Client: The target is the ribosome maturation factor RimM from Chromatiales, possibly just one domain of it. The binder is a minibinder of 65 residues.
Target sequence: MTASTGPVDPVVIAQLGRPYGIKGWVWLQVFTRPVDNIKRYREVYLRDDRGQARPARIEKLTVHPKGVTAKFAGVEDRTAVEQLGRAEIVVGRDALPPTGPEEYYWRDLIGCEVVHVSGQTLGQVRDMLETGANDVLVVDGDRERLIPFLPDDVIRGVDLDARRIEVDWDPEF
Starting design: SPELERNFERIGRYIRRNYLDAGLSLKELVQLAADEYFKRFGKDDNADIQKRLIQIAAEIVREQQ

The predicted pose of the binder on its target:
């Protein structure tokens, strides 16, 4: 069970990084996809490395070429940011918007079995890779494969209940 | 597009010349190819670019054997 102050069934949507400037802004490593979905979340929790979560509010969020920064209510200088450490931004699962077709969190894809449309098993998703365009599945089977996560193109189906992803990607690559 | 095909050929030649004998993984080669492509030609969300860069890197991995 989570602590009484934390959300039920928490989902990590980002992690705090280094301070940005001196007026309370902080870099974020964002886990939502598309990255811009982080903008939908204002009332969140900050969870420390001991698992203690406290309510927080994101007042402002800026997407830069090199990443994302956020400003939390009540966090007004660099020292206050440093006191937050590498906290995780979490929400309850019920606060997540319904995903549209082909919108998935990386955490949900890791571990899925990848099967070619012919029925050939290619392996399991070990990791995800960013290349500057679309996300790529790192598939660990008889050899490592990189399969672009392109819905309705390469990705023919995702069944998270069965932990299976069907792909139309030449097995020789 | 003929221009895109020329760009892919240039990237393939560059990666082979510089890294064929380096024993790099598929993941490393894809990142190098993507970095060089975007450096030369700018970022582009065209799905065909990503597919082709992965395919080029996979071909190079086979050539290392």
């Amino acid at each position: 069970m989570t602590a009484s102050t934390g959300p039920v069934d928490p989902v990590v949507i980002a992690q705090l990084g280094r301070p940005y400037g001196i007026k309370g802004w902080v870099w974020l490593q964002v886990f939502t996809r598309p990255v811009d979905n982080i903008k939908r979340y204002r009332e969140v929790y900050l969870r420390d490395d001991r698992g203690q979560a406290r309510p927080a509010r994101i007042e402002k969020l800026t997407v830069h070429p090199k990443g994302v920064t956020a400003k939390f209510a009540g966090v007004e200088d660099r020292t206050a940011v440093e006191q937050l450490g590498r906290a995780e931004i979490v929400v309850g699962r019920d606060a997540l918007p319904p995903t549209g077709p082909e919108e998935y969190y990386w955490r949900d894809l890791i571990g899925c079995e990848v099967v070619h449309v012919s029925g050939q098993t290619l392996g399991q998703v070990r990791d995800m890779l960013e290349t500057g365009a679309n996300d790529v599945l790192v598939v660990d089977g008889d050899r490592e494969r990189l399969i672009p996560f392109l819905p309705d193109d390469v990705i023919r189906g995702v069944d998270l209940d069965a932990r299976r992803i069907e792909v139309d990607w030449d097995p020789e690559f | 597009s003929p221009e895109l095909e020329r760009n892919f050929e240039r990237i393939g030649r560059y990666i082979r010349r510089n890294y064929l004998d380096a024993g790099l993984s598929l993941k490393e080669l894809v990142q190098l190819a993507a970095d060089e492509y975007f450096k030369r030609f700018g970022k582009d969300d065209n799905a065909d670019i990503q597919k082709r860069l992965i395919q080029i890197a996979a071909e190079i991995v086979r050539e290392q054997q």
How does the starting design sit on the target?

Consultant: It uses two helices. On helix 2, the binder's Leu26, Lys27 and Val30 lie against the target's Leu146, with Lys27 also touching Leu129 and Leu26 touching Arg145. On helix 3, the binder's Gln50 hydrogen-bonds to the target's Thr131 and to the backbone of Asn134. Further along, Lys51 pairs with the target's Asp153, and Ile54 fills a greasy patch made by Val136, Leu146, Pro148 and Trp169. Gln55, Ala58 and Glu59 rest on the target's Phe173, and Arg62 hydrogen-bonds to the backbone of Glu172. Structures and rankings alike are calculated from modelled interfaces; nothing here has been tested at the bench.

Client: The first candidate is K51F+Q55Y, two aromatic mutations on helix 3. How does it compare?

Consultant: It is a poorer predicted binder than the starting design, which stays the running best. Lys51 packs on the target's Leu150, Val154 and Trp169 and forms a salt bridge with Asp153; Gln55 lies on Trp169 and Phe173. With both residues changed, the model finds no placement it can trust. Phe cannot replace the lysine's charge opposite Asp153, which may contribute, but the pair doesn't show which mutation does the harm.

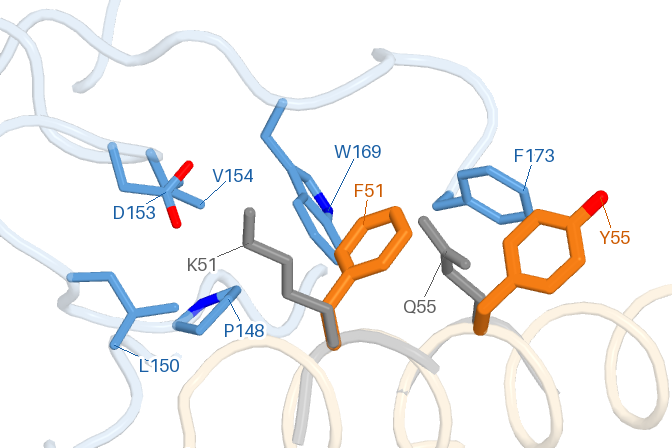
Close-up of K51F+Q55Y laid onto the earlier design's pose, with the old side chains gray, the new ones orange and target residues including Asp153, Trp169 and Phe173 blue. Dashes in these pictures mark polar contacts in a single prediction; the description keeps to bonds found in a majority of the models.

Client: What about I54Y, in the middle of helix 3?

Consultant: I54Y is a poorer predicted binder, so the running best doesn't change. Ile54 sits among the target's Val136, Leu146, Pro148 and Trp169, all of them largely nonpolar. Tyr54 leaves the complex without a reliable predicted pose. The likely reason is size and polarity: tyrosine is bulkier than isoleucine and brings a hydroxyl to a greasy site.

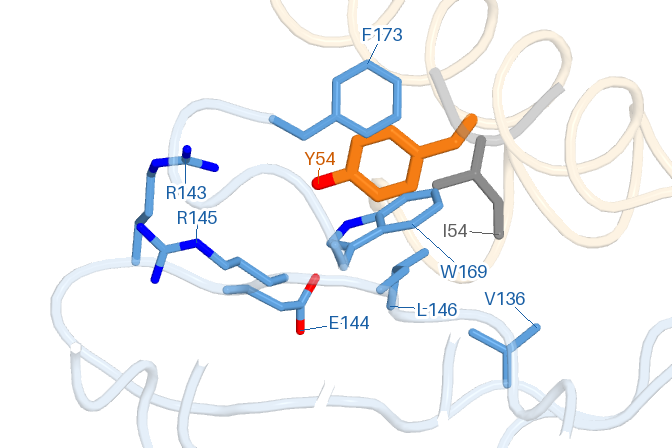
Close-up of I54Y, with the target's Val136, Leu146, Trp169 and Phe173 among the residues drawn.

Client: Back to position 51, this time alone: K51N?

Consultant: This candidate is also a poorer predicted binder, and it is set aside. Asn51 is polar but short and uncharged, so it cannot keep the salt bridge to the target's Asp153, and it has less chain to lay on Leu150, Val154 and Trp169. The prediction loses its firm pose here too. Loss of charge and reach is a reasonable inference, and it fits the earlier double candidate.

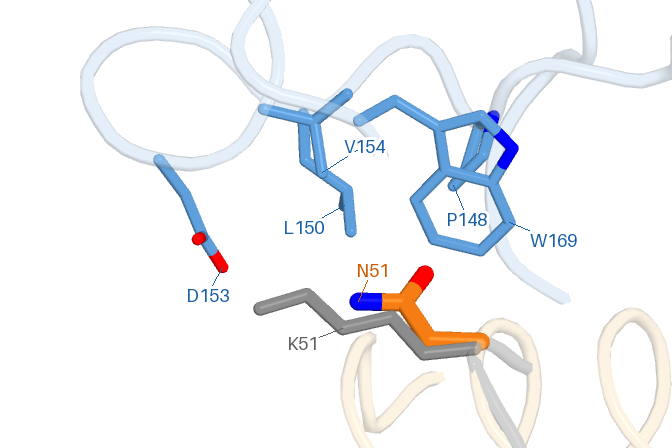
Close-up of K51N laid onto the earlier design's pose, with the target's Leu150, Asp153, Val154 and Trp169 among the residues drawn.

Client: R62S is near the end of helix 3. Does it matter there?

Consultant: Yes: R62S is a poorer predicted binder, and the running best keeps Arg62. That arginine's side chain hydrogen-bonds to the backbone of the target's Glu172. Ser62 is much shorter and probably cannot reach as far, and the modelled complex becomes uncertain.

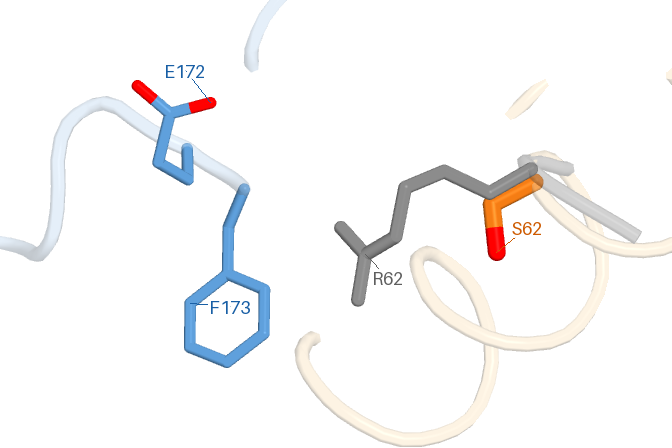
Close-up of R62S, with the target's Glu172 and Phe173 drawn.

Client: Next is D45E, in the loop before helix 3.

Consultant: D45E is an equal predicted binder, near enough, and isn't carried forward. Asp45 has no lasting contact with the target in this design. Glu45 keeps the negative charge on a longer chain, yet only grazes the target's Asn134. So slight a contact fits the lack of change.

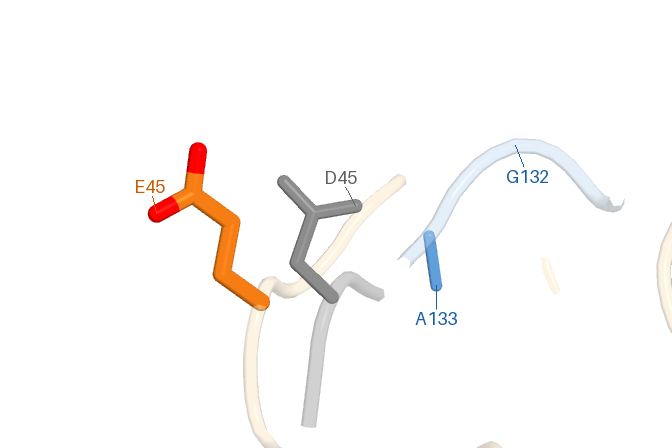
Close-up of D45E, with the target's Gly132 and Ala133 drawn.

Client: Ile54 again, now with a smaller residue: I54T?

Consultant: I54T is a poorer predicted binder, and Ile54 stays. Threonine is similar in shape to valine but carries a hydroxyl, so it offers less greasy surface to the target's Val136, Leu146, Pro148 and Trp169. The model again gives no dependable pose. Lost nonpolar contact is the probable cause.

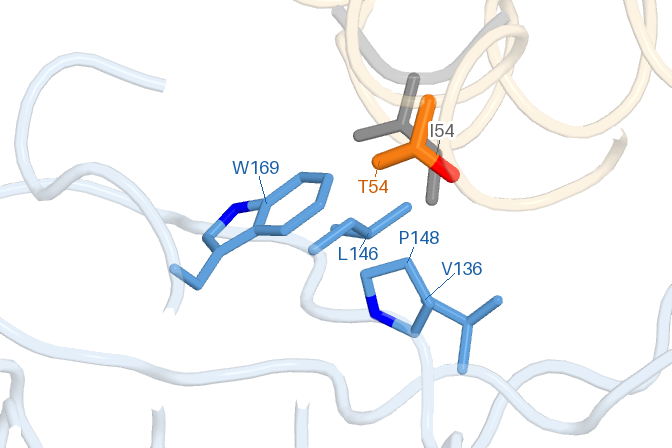
Close-up of I54T, with the target's Val136, Leu146, Pro148 and Trp169 drawn.

Client: A34L+D45Q joins a helix 2 mutation to one in the loop. Where does that land?

Consultant: Level with the running best as a predicted binder, so it isn't adopted. Ala34 only brushes the target's Thr131, whereas Leu34 packs against it. Gln45 makes a faint contact with Ala133, and the binder's Lys27 gains a salt bridge with the target's Asp127. These additions bring no overall gain, and the contacts don't say why.

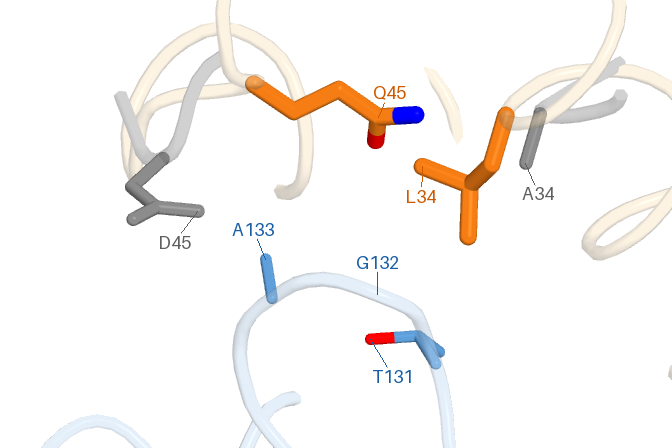
Close-up of A34L+D45Q, with the target's Thr131, Gly132 and Ala133 drawn.

Client: And D45N+E59D, which pairs the loop with the far part of helix 3?

Consultant: It is much the same predicted binder, and the running best stands. Asn45 lightly touches the target's Gly132, Ala133 and Asn134, where Asp45 had no steady partner. Asp59 is one carbon shorter than Glu59 and keeps only a loose touch on Phe173. A small gain and a small loss may cancel, though the pair cannot prove it.

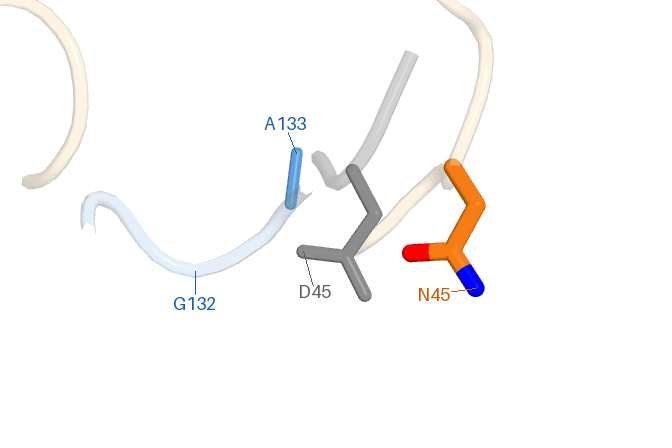
Close-up of the D45N mutation, with the target's Gly132 and Ala133 drawn.

Client: L26F+R62E changes both helices. What do the predictions say?

Consultant: The pair is a poorer predicted binder and is dropped. Leu26 packs on the target's Arg145 and Leu146, and Arg62 hydrogen-bonds to the backbone of Glu172. Neither contact survives in a pose the model trusts. Glu62 puts a negative charge near the target's Glu172, which may repel it, but the share owed to Phe26 is unknown.

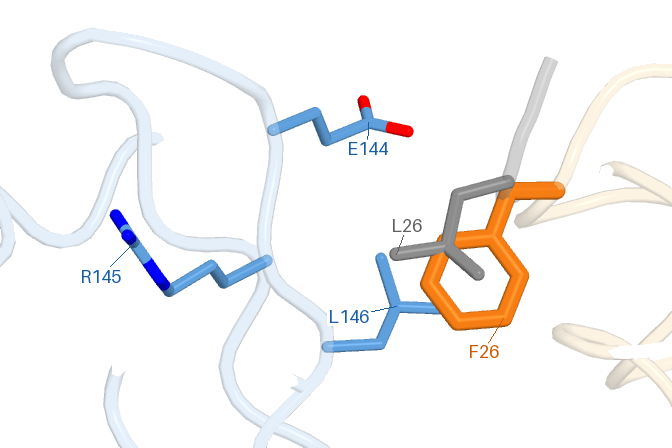
Close-up of the L26F mutation, with the target's Glu144, Arg145 and Leu146 drawn.

Client: Would Q31R, on helix 2, make use of the target's Glu130?

Consultant: Q31R is neither better nor worse as a predicted binder, so Gln31 remains. Gln31 has only a marginal contact with Glu130. Arg31 has the opposite charge to that glutamate, but the model shows no steady contact between them. With little lost and nothing gained, a flat result is unsurprising.

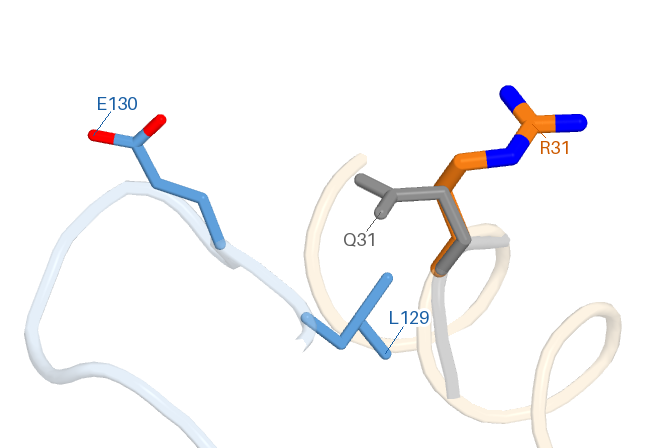
Close-up of Q31R, with the target's Leu129 and Glu130 drawn.

Client: Q50Y replaces a residue that already has two hydrogen bonds. Is that a risk?

Consultant: Q50Y is a far better predicted binder and becomes the running best. Gln50 hydrogen-bonds to the target's Thr131 and to the backbone of Asn134, and packs on Asn134 and Pro148. Tyr50 gives up the Thr131 bond but keeps the one to the Asn134 backbone, and its ring packs on Val136, Pro148 and Leu150. Elsewhere, Lys27 gains a salt bridge with Asp127, Gln31 a hydrogen bond to the backbone of Glu130, and Ala34 a contact with Thr131. Leu26 loses Arg145, while Ala47 and Lys51 lose Leu150. The probable advantage is a broad aromatic face on nonpolar residues, with one polar anchor retained.

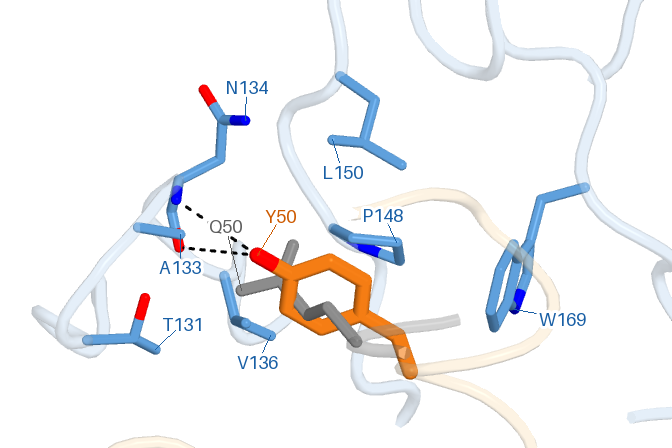
Close-up of Q50Y, with the target's Asn134, Val136, Pro148 and Leu150 among the residues drawn.

Client: On that new running best, what does A22K+D45T do? Both positions are in loops.

Consultant: It is a better predicted binder and becomes the running best. Neither Ala22 nor Lys22 touches the target. In the Q50Y design, Asp45 does: it packs on Ala133 and hydrogen-bonds to both the side chain and the backbone of Asn134. Thr45 has only light contacts with Ala133, Asn134 and Leu150. Meanwhile Tyr50 gains a hydrogen bond to Thr131 and packs on Asn134, while the binder's Phe38 loses Thr131. The firmer hold of Tyr50 may outweigh what Asp45 gives up, but the two mutations' effects cannot be separated.

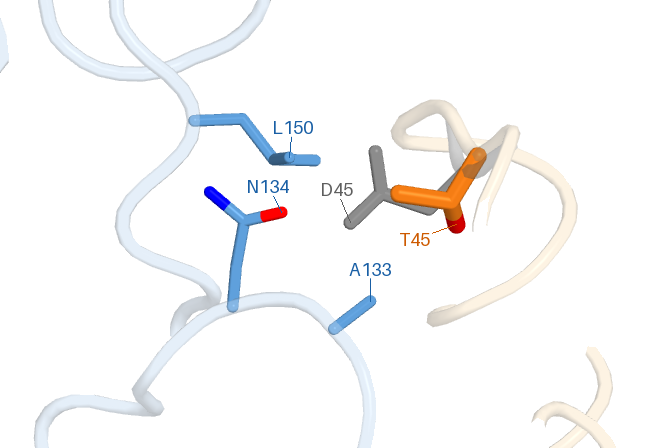
Close-up of the D45T mutation, with the target's Ala133, Asn134 and Leu150 drawn.

Client: K27W puts a large aromatic on helix 2, near the target's Arg126. Does it help?

Consultant: K27W is a poorer predicted binder, and Lys27 is kept. Lys27 lies close to Arg126, a like charge, while packing on the target's Leu129 and Leu146. Trp27 removes the charge clash and still packs on both leucines, so the listed contacts don't explain the drop.

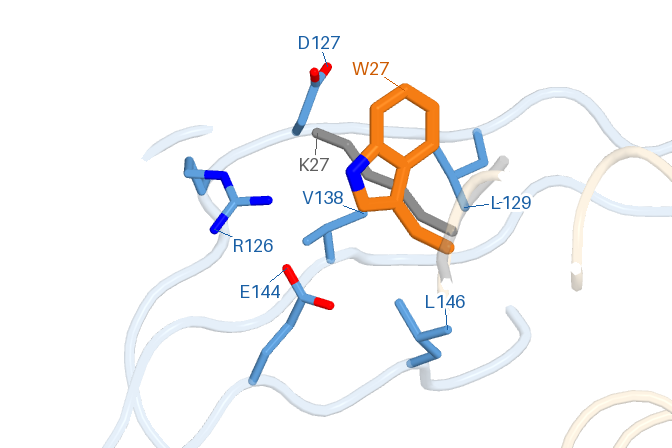
Close-up of K27W, with the target's Arg126, Leu129, Val138 and Leu146 among the residues drawn.

Client: Position 45 now holds threonine. What about T45L?

Consultant: T45L is a far poorer predicted binder, and Thr45 stays. Leu45 packs more firmly on the target's Ala133, but the light touches on Asn134 and Leu150 go. The binder's Lys43 also loses its packing on Gly132 and its hydrogen bond to that residue's backbone. A greasy side chain seems to suit this loop badly, perhaps because it disturbs Lys43.

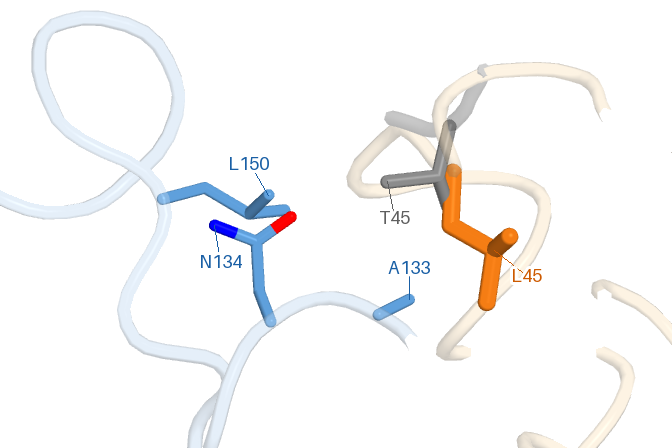
Close-up of T45L, with the target's Ala133, Asn134 and Leu150 drawn.

Client: A47W swaps a very small residue for a very large one at the start of helix 3. What follows?

Consultant: A47W is a far poorer predicted binder and goes no further. Ala47 hydrogen-bonds through its own backbone to the target's Asp153. With Trp47, the model has no credible pose to offer. The bulk of tryptophan probably doesn't fit where the backbone lies this close to the target.

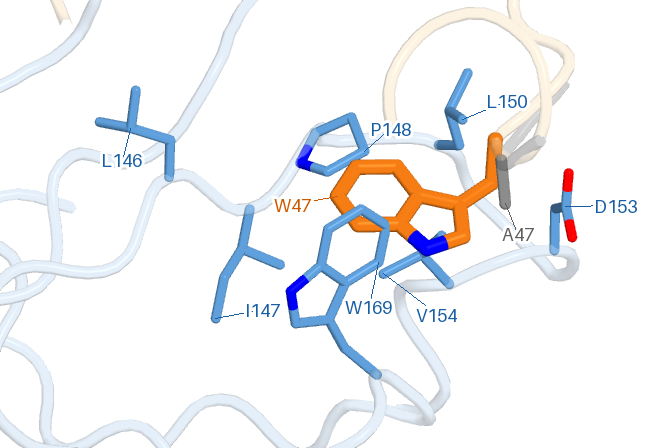
Close-up of A47W laid onto the earlier design's pose, with the target's Pro148, Leu150, Asp153 and Trp169 among the residues drawn.

Client: R10E reverses a charge on helix 1. Does the target notice?

Consultant: Apparently not: R10E is an equivalent predicted binder, and the running best keeps Arg10. Neither Arg10 nor Glu10 has a steady contact with the target, so even a full reversal of charge has little to act on.

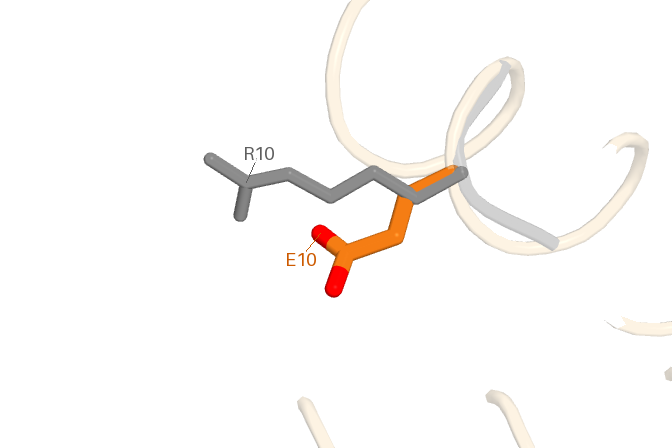
Close-up of R10E on the binder, with no target residue close enough to be drawn.

Client: L26Y tests an aromatic at position 26 without a second mutation. How does it do?

Consultant: It is a poorer predicted binder, so Leu26 holds its place. Leu26 packs on the target's Leu146, and Tyr26 does too. The contact list therefore leaves the loss unexplained, though tyrosine's added size and hydroxyl could be less welcome beside a leucine.

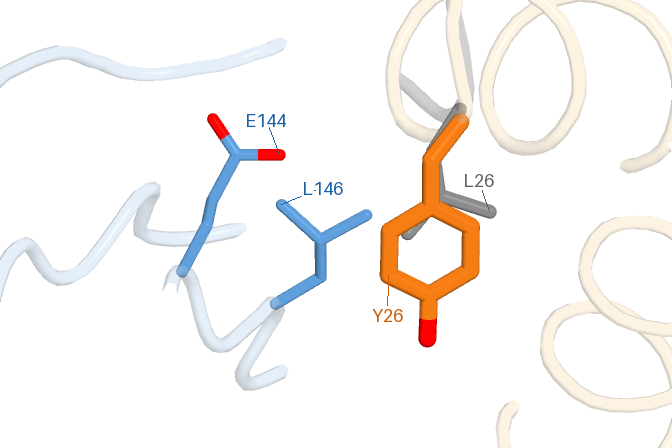
Close-up of L26Y, with the target's Glu144 and Leu146 drawn.

Client: I54V trims Ile54 very slightly. Is that tolerated?

Consultant: No, I54V is a far poorer predicted binder, and isoleucine remains. In the running best, Ile54 packs on the target's Leu146, Trp169 and Phe173; Val54 keeps only Phe173. Valine is just as nonpolar but one carbon smaller, so lost reach is the likely reason.

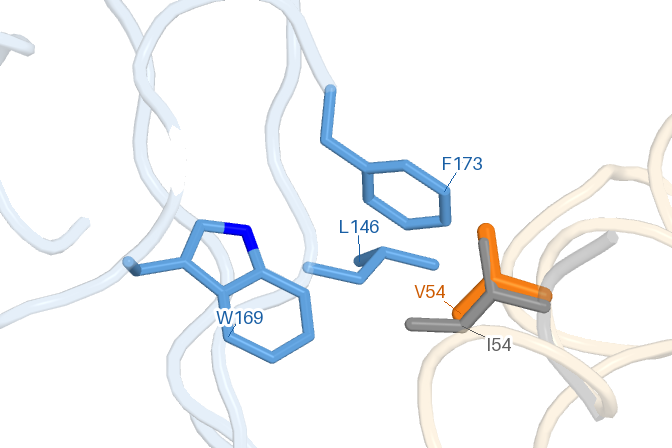
Close-up of I54V, with the target's Leu146, Trp169 and Phe173 drawn.

Client: D35K reverses a charge on helix 2, at a residue that contacts the target. What happens?

Consultant: D35K is a better predicted binder and becomes the running best. Asp35 hydrogen-bonds to the backbone of the target's Gly132. Lys35 gives that up, but forms a salt bridge with Glu130 and packs on Glu130 and Thr131. The binder's Phe38 shifts its packing from Gly132 to Thr131. Opposite charges probably favor lysine beside Glu130, where aspartate would be repelled.

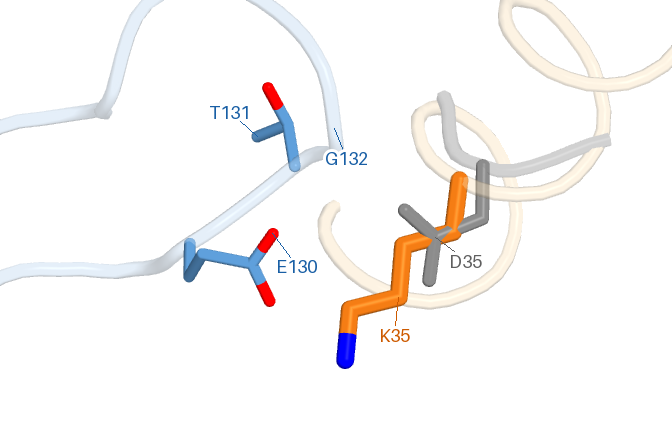
Close-up of D35K, with the target's Glu130, Thr131 and Gly132 drawn.

Client: Which design is the overall best, then?

Consultant: This one, which carries Q50Y, A22K+D45T and D35K together and is a far better predicted binder than the starting design.
Final design: SPELERNFERIGRYIRRNYLDKGLSLKELVQLAAKEYFKRFGKDTNADIYKRLIQIAAEIVREQQ

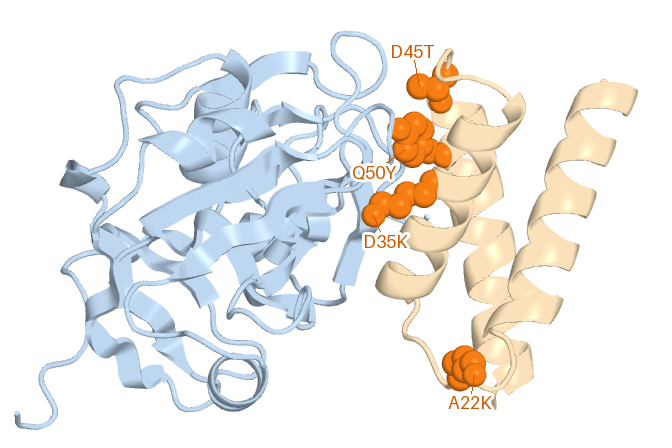
The whole final complex, with the target pale blue, the binder pale orange and the side chains that differ from the start shown as orange spheres.

Client: What does this target want from a binder?

Consultant: The predictions favor a nonpolar core with polar contacts around it. At binder position 54, they favor isoleucine against the target's Leu146, Trp169 and Phe173: tyrosine, threonine and valine all fare worse. Position 26 favors leucine on Leu146; tyrosine alone is worse, and so is phenylalanine, though only tested alongside R62E. Position 50 favors tyrosine, which combines ring packing on Val136, Pro148 and Leu150 with hydrogen bonds to Thr131 and the Asn134 backbone.

Lysine is favored at three positions. Lys35 pairs with Glu130. Lys27 packs on Leu129, Val138 and Leu146, and tryptophan is worse there. Lys51 is worth keeping, since asparagine is worse alone and phenylalanine is worse alongside Q55Y; in the final design it packs on Trp169 and Phe173, and its early salt bridge to Asp153 is no longer seen.

Position 47 favors a small residue, with alanine's backbone bonding to Asp153. Position 45 favors a small polar one: threonine arrives with A22K, so its own credit is uncertain, but leucine is far worse. Arg62 matters in the starting design, though its contact is absent from the final one.

The things to avoid are bulk at 47, any of the tested swaps at 54, and a greasy side chain at 45. Changes away from the interface, as at position 10, are predicted to do little.